Student: What surface does this minibinder cover on its target, a transmembrane protein from Paramecium? Here are the sequences.

Target, possibly a single domain: MMRKNYIILVTLFILNFQLAANQVCKQRQARLYSILRGKYYNVLNQNRGGIISSKLSNSFAGGIQGSCIRDNTNYINGSFGYTACGIGLSIIFDLVQQYQLNTLKIWLWDQDNRQYRIKVYLISKGVKTQIYESNFAQQIITITFPDQQVQQIQIYNVNGNTNNVGLHVIKVEAYYKLQRIL

Starting binder: DRLRRARRAYRRAAKEYNRRLDRYYAALDRSRGGTPESKRELKRTRERLRVAFREYMEAEEELEEALRE

Backbone model:
Amino acid sequence: MMRKNYIILVTLFILNFQLAANQVCKQRQARLYSILRGKYYNVLNQNRGGIISSKLSNSFAGGIQGSCIRDNTNYINGSFGYTACGIGLSIIFDLVQQYQLNTLKIWLWDQDNRQYRIKVYLISKGVKTQIYESNFAQQIITITFPDQQVQQIQIYNVNGNTNNVGLHVIKVEAYYKLQRIL
Amino acid sequence: DRLRRARRAYRRAAKEYNRRLDRYYAALDRSRGGTPESKRELKRTRERLRVAFREYMEAEEELEEALRE
């Protein structure tokens, strides 16, 4: 008679402990998610875990200012330099930790009205997803895509530009933009 | 004091992250030869960089919580 009540109490205690442990895990995940999703205007900088993993196949014009992920918010024209690669190569950004993102912005060097042939991919767990393609890319490109976890971002030089073989990128930004609720 | 501890932990984590980032880029440069050893080193330094970044972001969040009190 007392054994049934004891078993019930022990079972309820164990269940409450498991539920409490799950809530701590969910709170920790939500905190990390808050850090990674939408908290920062741009995650493609070194302080937010952005790195150029294609560095060995890229060139950087304009010295230190040639990096397209530099943390200078006033770097929005071609006077400050660019990151470049040749046909069939890419500029690849590795995120030290995954972010949930939905927006990518690319500033192309185009002061001579050149147009670029590019493809843009997101990579997560080895799966490459194309989010953009153009044979006439120029100026500032804003790419919106469904909310997803992103490990790498690849800008692929399909066939250079209308003037030469180069892909010349002034700046790249990636972030989560809060979507309007309809 | 929670705020002083959080500030010290944040500065320490930020310094460690930047040190690991430098080590990662050095390992990337050494991987140019493509040897199995250099590829294993690059993978190891990349993983250590990820761990350091996670600790840096957690320390930043703890500092932000301490500032809200």

Tutor: Its two helices cover the target's loop residues from Q46 to L56, a patch around D94 and V96, and the basic side chains R28, R31 and K39. All structures and outcomes here are computed predictions, not measurements.

Student: What happens in the first step, R32M+L49I+E58K?

Tutor: Binder R32 rests on target L56 and binder L49 on target V96, while binder E58 pairs with target R28 and touches L32. Predicted binding is far weaker, with no reliable placement of the binder. Charge reversal beside R28 may contribute, but the substitutions are not tested separately.

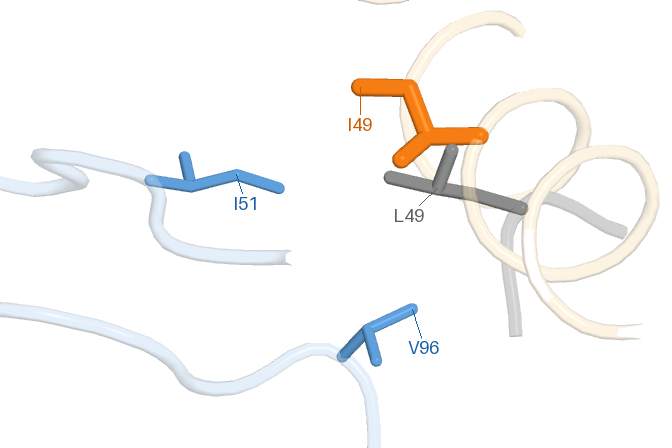
L49I near target I51 and V96, with the old side chain gray, the new one orange and target residues blue. Only one of the repeated predictions is pictured each time, with dashes for its possible hydrogen bonds; the text goes by what most predictions agree on, which may be fewer bonds.

Student: And R46K?

Tutor: Binder R46 forms a salt bridge with target D94 and hydrogen bonds to the backbone of L95 and V96. Predicted binding is about unchanged, so the starting design stays. The binder sits differently, however, with K46 touching target L36 and bonding to the G38 backbone. Keeping a charge need not preserve a binding mode.

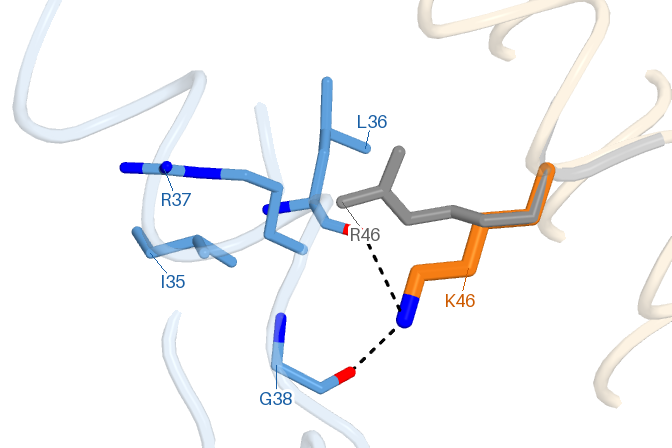
R46K near target L36 and G38, with the old binder laid onto the new pose.

Student: What about Y24W+L49Y+R50Y?

Tutor: Binder Y24 lies against target I51, and the other two against target V96. This variant is expected to be a weaker binder. In its altered pose, W24 grazes target L178, Y49 meets target I35 and L178, and Y50 bonds to the target backbone at I35 and G38. The bulkier rings may fit the original site poorly.

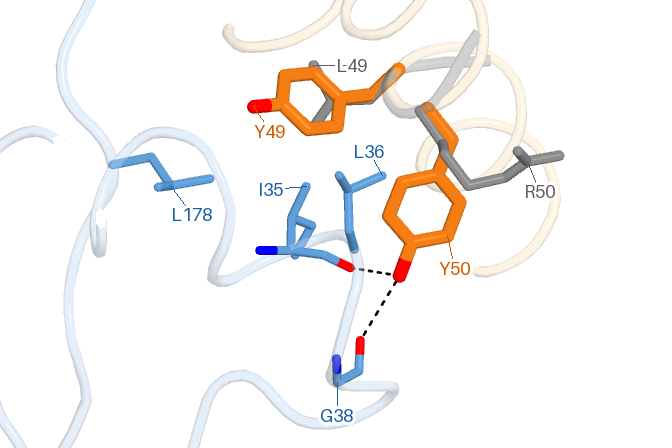
R50Y+L49Y near target I35, L36, G38 and L178, with the old binder laid onto the new pose.

Student: How does Y17L fare?

Tutor: Binder Y17 hydrogen bonds to the backbone of target Q46. Leucine is predicted to weaken binding greatly, leaving the pose uncertain. Its side chain cannot make that bond, a plausible cause.

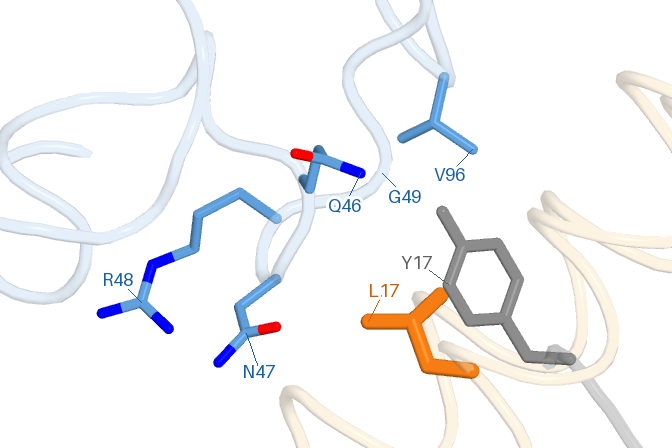
Y17L beside target Q46, N47 and R48.

Student: What does Y56D do?

Tutor: Binder Y56 only brushes target N47 and R48. The substitution is computed to be highly unfavorable, and no dependable complex emerges. Such light contacts don't explain this, though aspartate's poor fit in helices might.

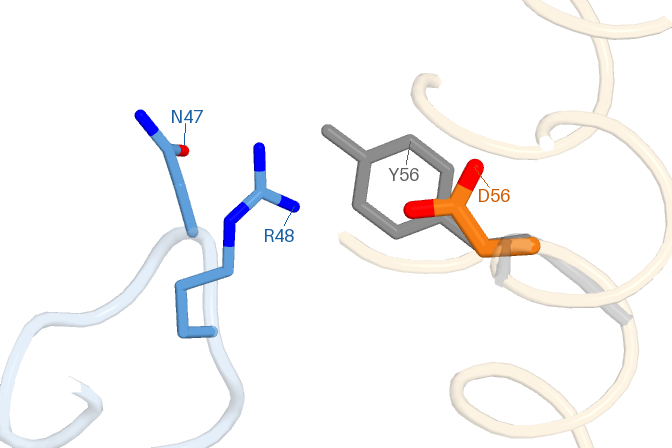
Y56D near target N47 and R48, with the variant laid onto the earlier pose.

Student: And E60D?

Tutor: Binder E60 makes a salt bridge with target R48 and a hydrogen bond with target Y40. The variant is predicted to bind far more weakly and has no clear pose. Aspartate keeps the charge but is one carbon shorter, suggesting that reach matters.

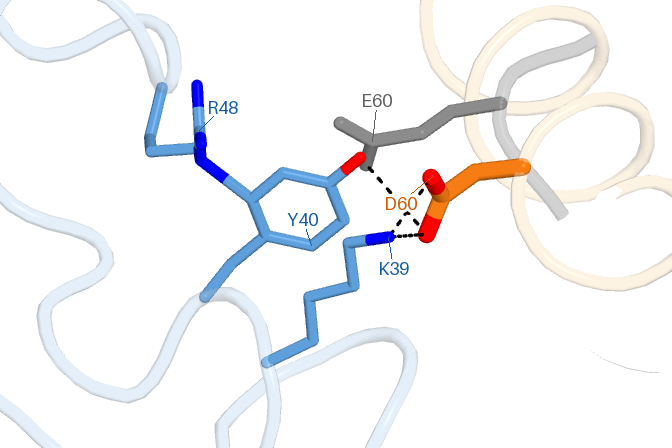
E60D beside target K39, Y40 and R48.

Student: What comes of D29Y+E58Y+E60W?

Tutor: Binder D29 skims target L56, while the two glutamates pair with target R28 and R48. Predicted binding is much weaker, and the new contacts are unresolved. Aromatic rings cannot replace those salt bridges, though no single substitution can be blamed.

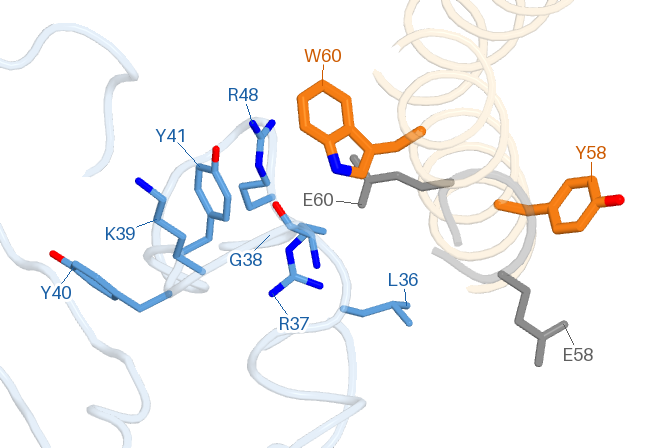
E60W+E58Y near target K39, Y40 and R48.

Student: How about Y17R?

Tutor: This replaces the binder tyrosine that bonds to the target's Q46 backbone. It is predicted to weaken binding sharply, with no trustworthy pose. Arginine can donate hydrogen bonds and leucine is hydrophobic, yet neither serves, so the site probably favors a hydroxyl positioned by a rigid ring.

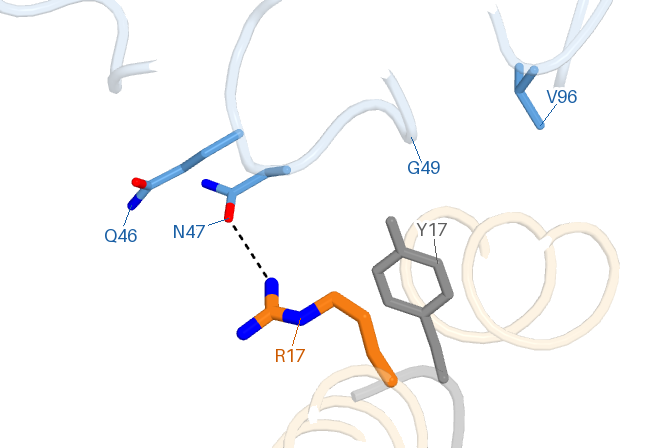
Y17R near target Q46, N47, G49 and V96.

Student: And Y24I+L28M+F53M?

Tutor: Binder Y24 contacts target I51, binder L28 lightly meets the target loop around S53, and binder F53 nestles against target R48, G49, V96 and Q97. The result is expected to be a far weaker binder, and its placement is uncertain. Losing two aromatic surfaces together may undo the packing.

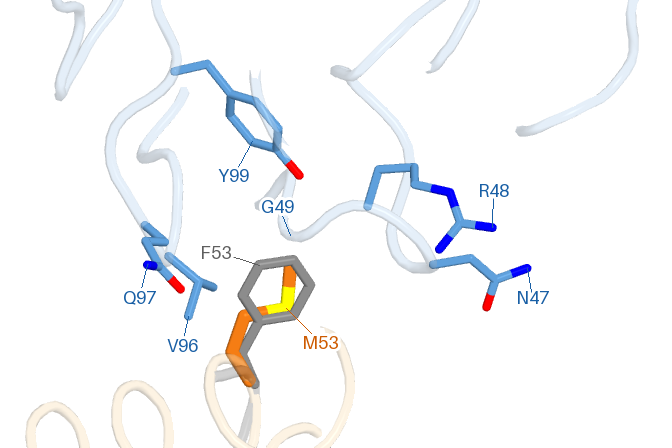
F53M near target R48, G49, V96 and Q97, with the variant laid onto the earlier pose.

Student: What does A14K do?

Tutor: Binder A14 has no lasting contact with the target. Predicted binding is stronger, making this the best design so far and the base for what follows. K14 makes no lasting contact either. Binder R46 loses its bond to the target V96 backbone, and binder E61 its salt bridge with target K39, so the contacts don't explain the gain.

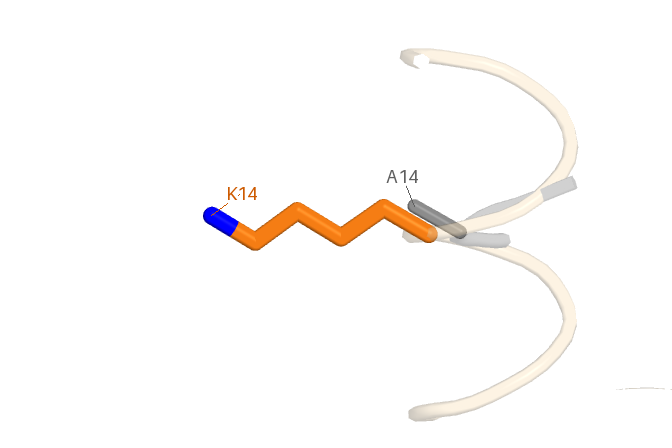
A14K, with no target residue close enough to draw.

Student: What about Y25V+M57K+E60P?

Tutor: Binder Y25 now lies against target I51, K55 and I64 and bonds to the I52 backbone. Binder M57 grazes target R48, the partner of binder E60. The combination is computed to be very unfavorable, without a settled pose. Valine lacks tyrosine's reach, and proline removes a charge and disrupts helices, so several causes are plausible.

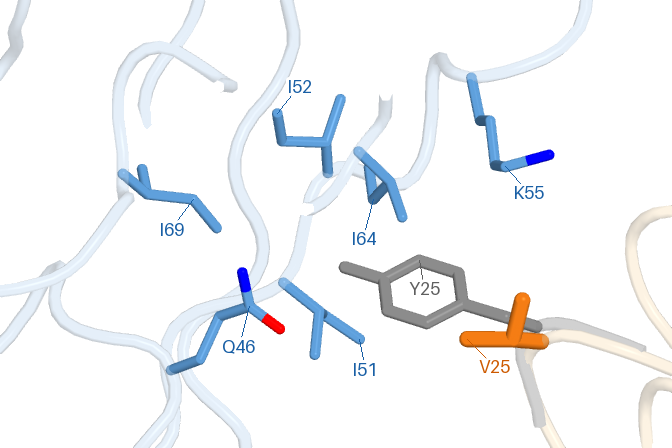
Y25V near target I51, I52, K55 and I64, with the variant laid onto the earlier pose.

Student: And E60H?

Tutor: Binder E60 pairs with target R48. With histidine, predicted binding is far weaker and the complex is poorly defined. Histidine is mostly neutral, so together with E60D this suggests a need for both negative charge and length.

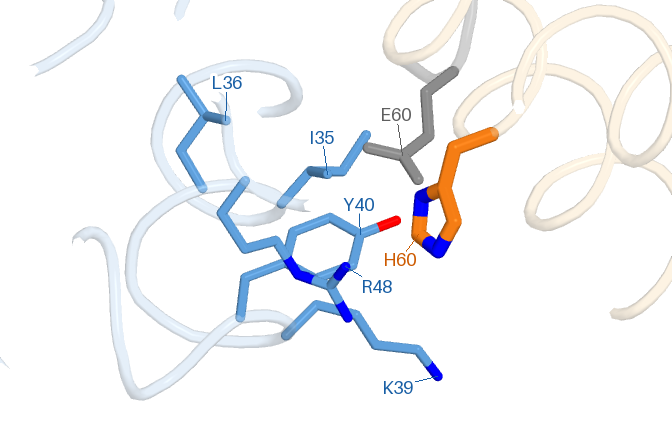
E60H near target K39, Y40 and R48.

Student: How does L42F fare?

Tutor: Binder L42 makes no consistent target contact. The variant is predicted to bind much more weakly and cannot be placed reliably. The contacts offer no explanation, although a larger ring might disturb the binder's own packing.

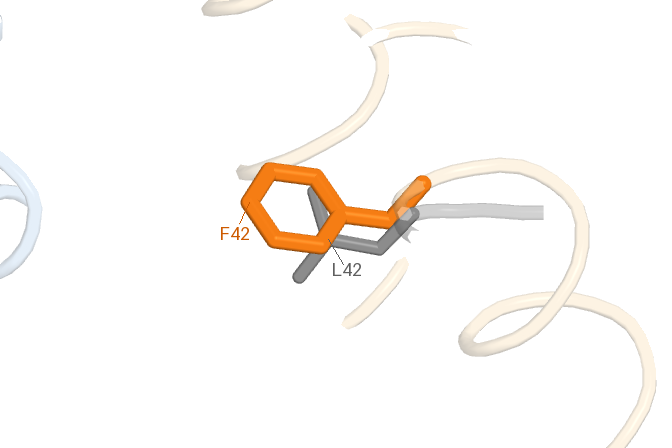
L42F, with no target residue near enough to show.

Student: What happens with D1S+K39E+L67E?

Tutor: None of these binder residues steadily touches the target. Together the substitutions are predicted to strengthen binding, and all are carried forward. Binder E39 forms a salt bridge with target K55, while S1 and E67 remain without steady contacts.

The pose shifts, so binder Y24 bonds to the target I52 backbone and binder Y25 trades packing against target I51 and K55 for I52. Binder D29 loses a salt bridge with K55. Placing an acid near that lysine plausibly helps, but this step doesn't isolate K39E.

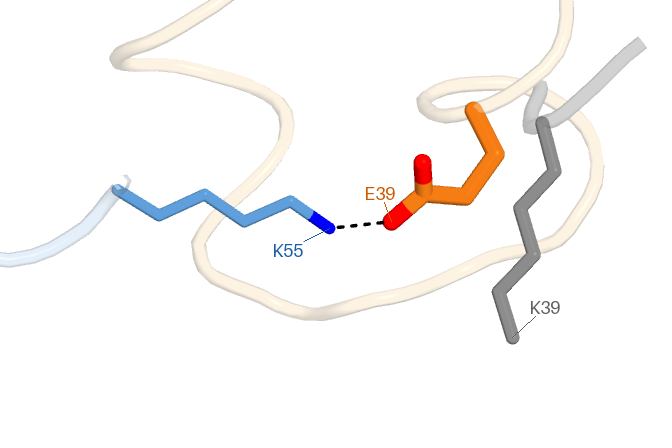
K39E beside target K55.

Student: And L28H+E39W+E60D?

Tutor: Binder L28 now rests on target S53 and K55, while binder E39 and E60 pair with target K55 and R48, respectively. Against the best design so far, predicted binding is far weaker, with no convincing pose. E60D was already damaging alone in the starting design, so the other two cannot be judged.

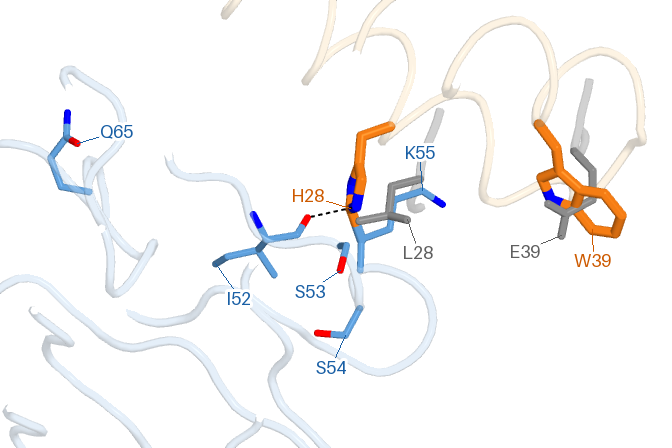
L28H+E39W near target I52, S53, K55 and Q65.

Student: Which design is best overall?

Tutor: The one carrying D1S+A14K+K39E+L67E, which is predicted to bind far more tightly than the start and has a confidently modelled interface.

Final binder: SRLRRARRAYRRAKKEYNRRLDRYYAALDRSRGGTPESERELKRTRERLRVAFREYMEAEEELEEAERE

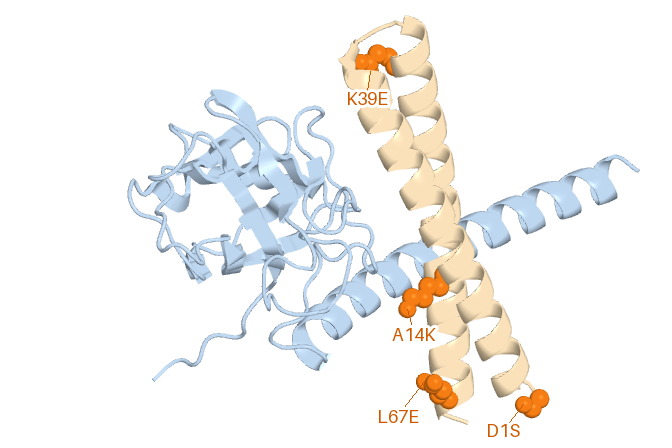
The final complex, with the target pale blue, the binder pale orange and side chains that differ from the start as orange spheres.

Student: So what does this target want from a binder?

Tutor: The predictions favor tyrosines that bond to the target's loop backbone, with binder Y17 reaching Q46 and binder Y24 and Y25 reaching I52. They also favor hydrophobic packing, with binder L21 on target Q46, L28 on target S53 and K55, and F53 on target R48, G49 and V96. Around these sit complementary charges: binder E60 with target R48, E39 with target K55, and R46 with target D94.

Among these binder residues, single substitutions support Y17 and E60 most directly, while the rest depend mainly on modelled contacts and combined changes. The predictions also favor lysine at binder position 14 and keeping L42 and Y56, despite little or no target contact. They argue against shortening or neutralizing E60, stripping aromatic rings from the interface, and adding bulk at binder positions 24, 49 and 50 together.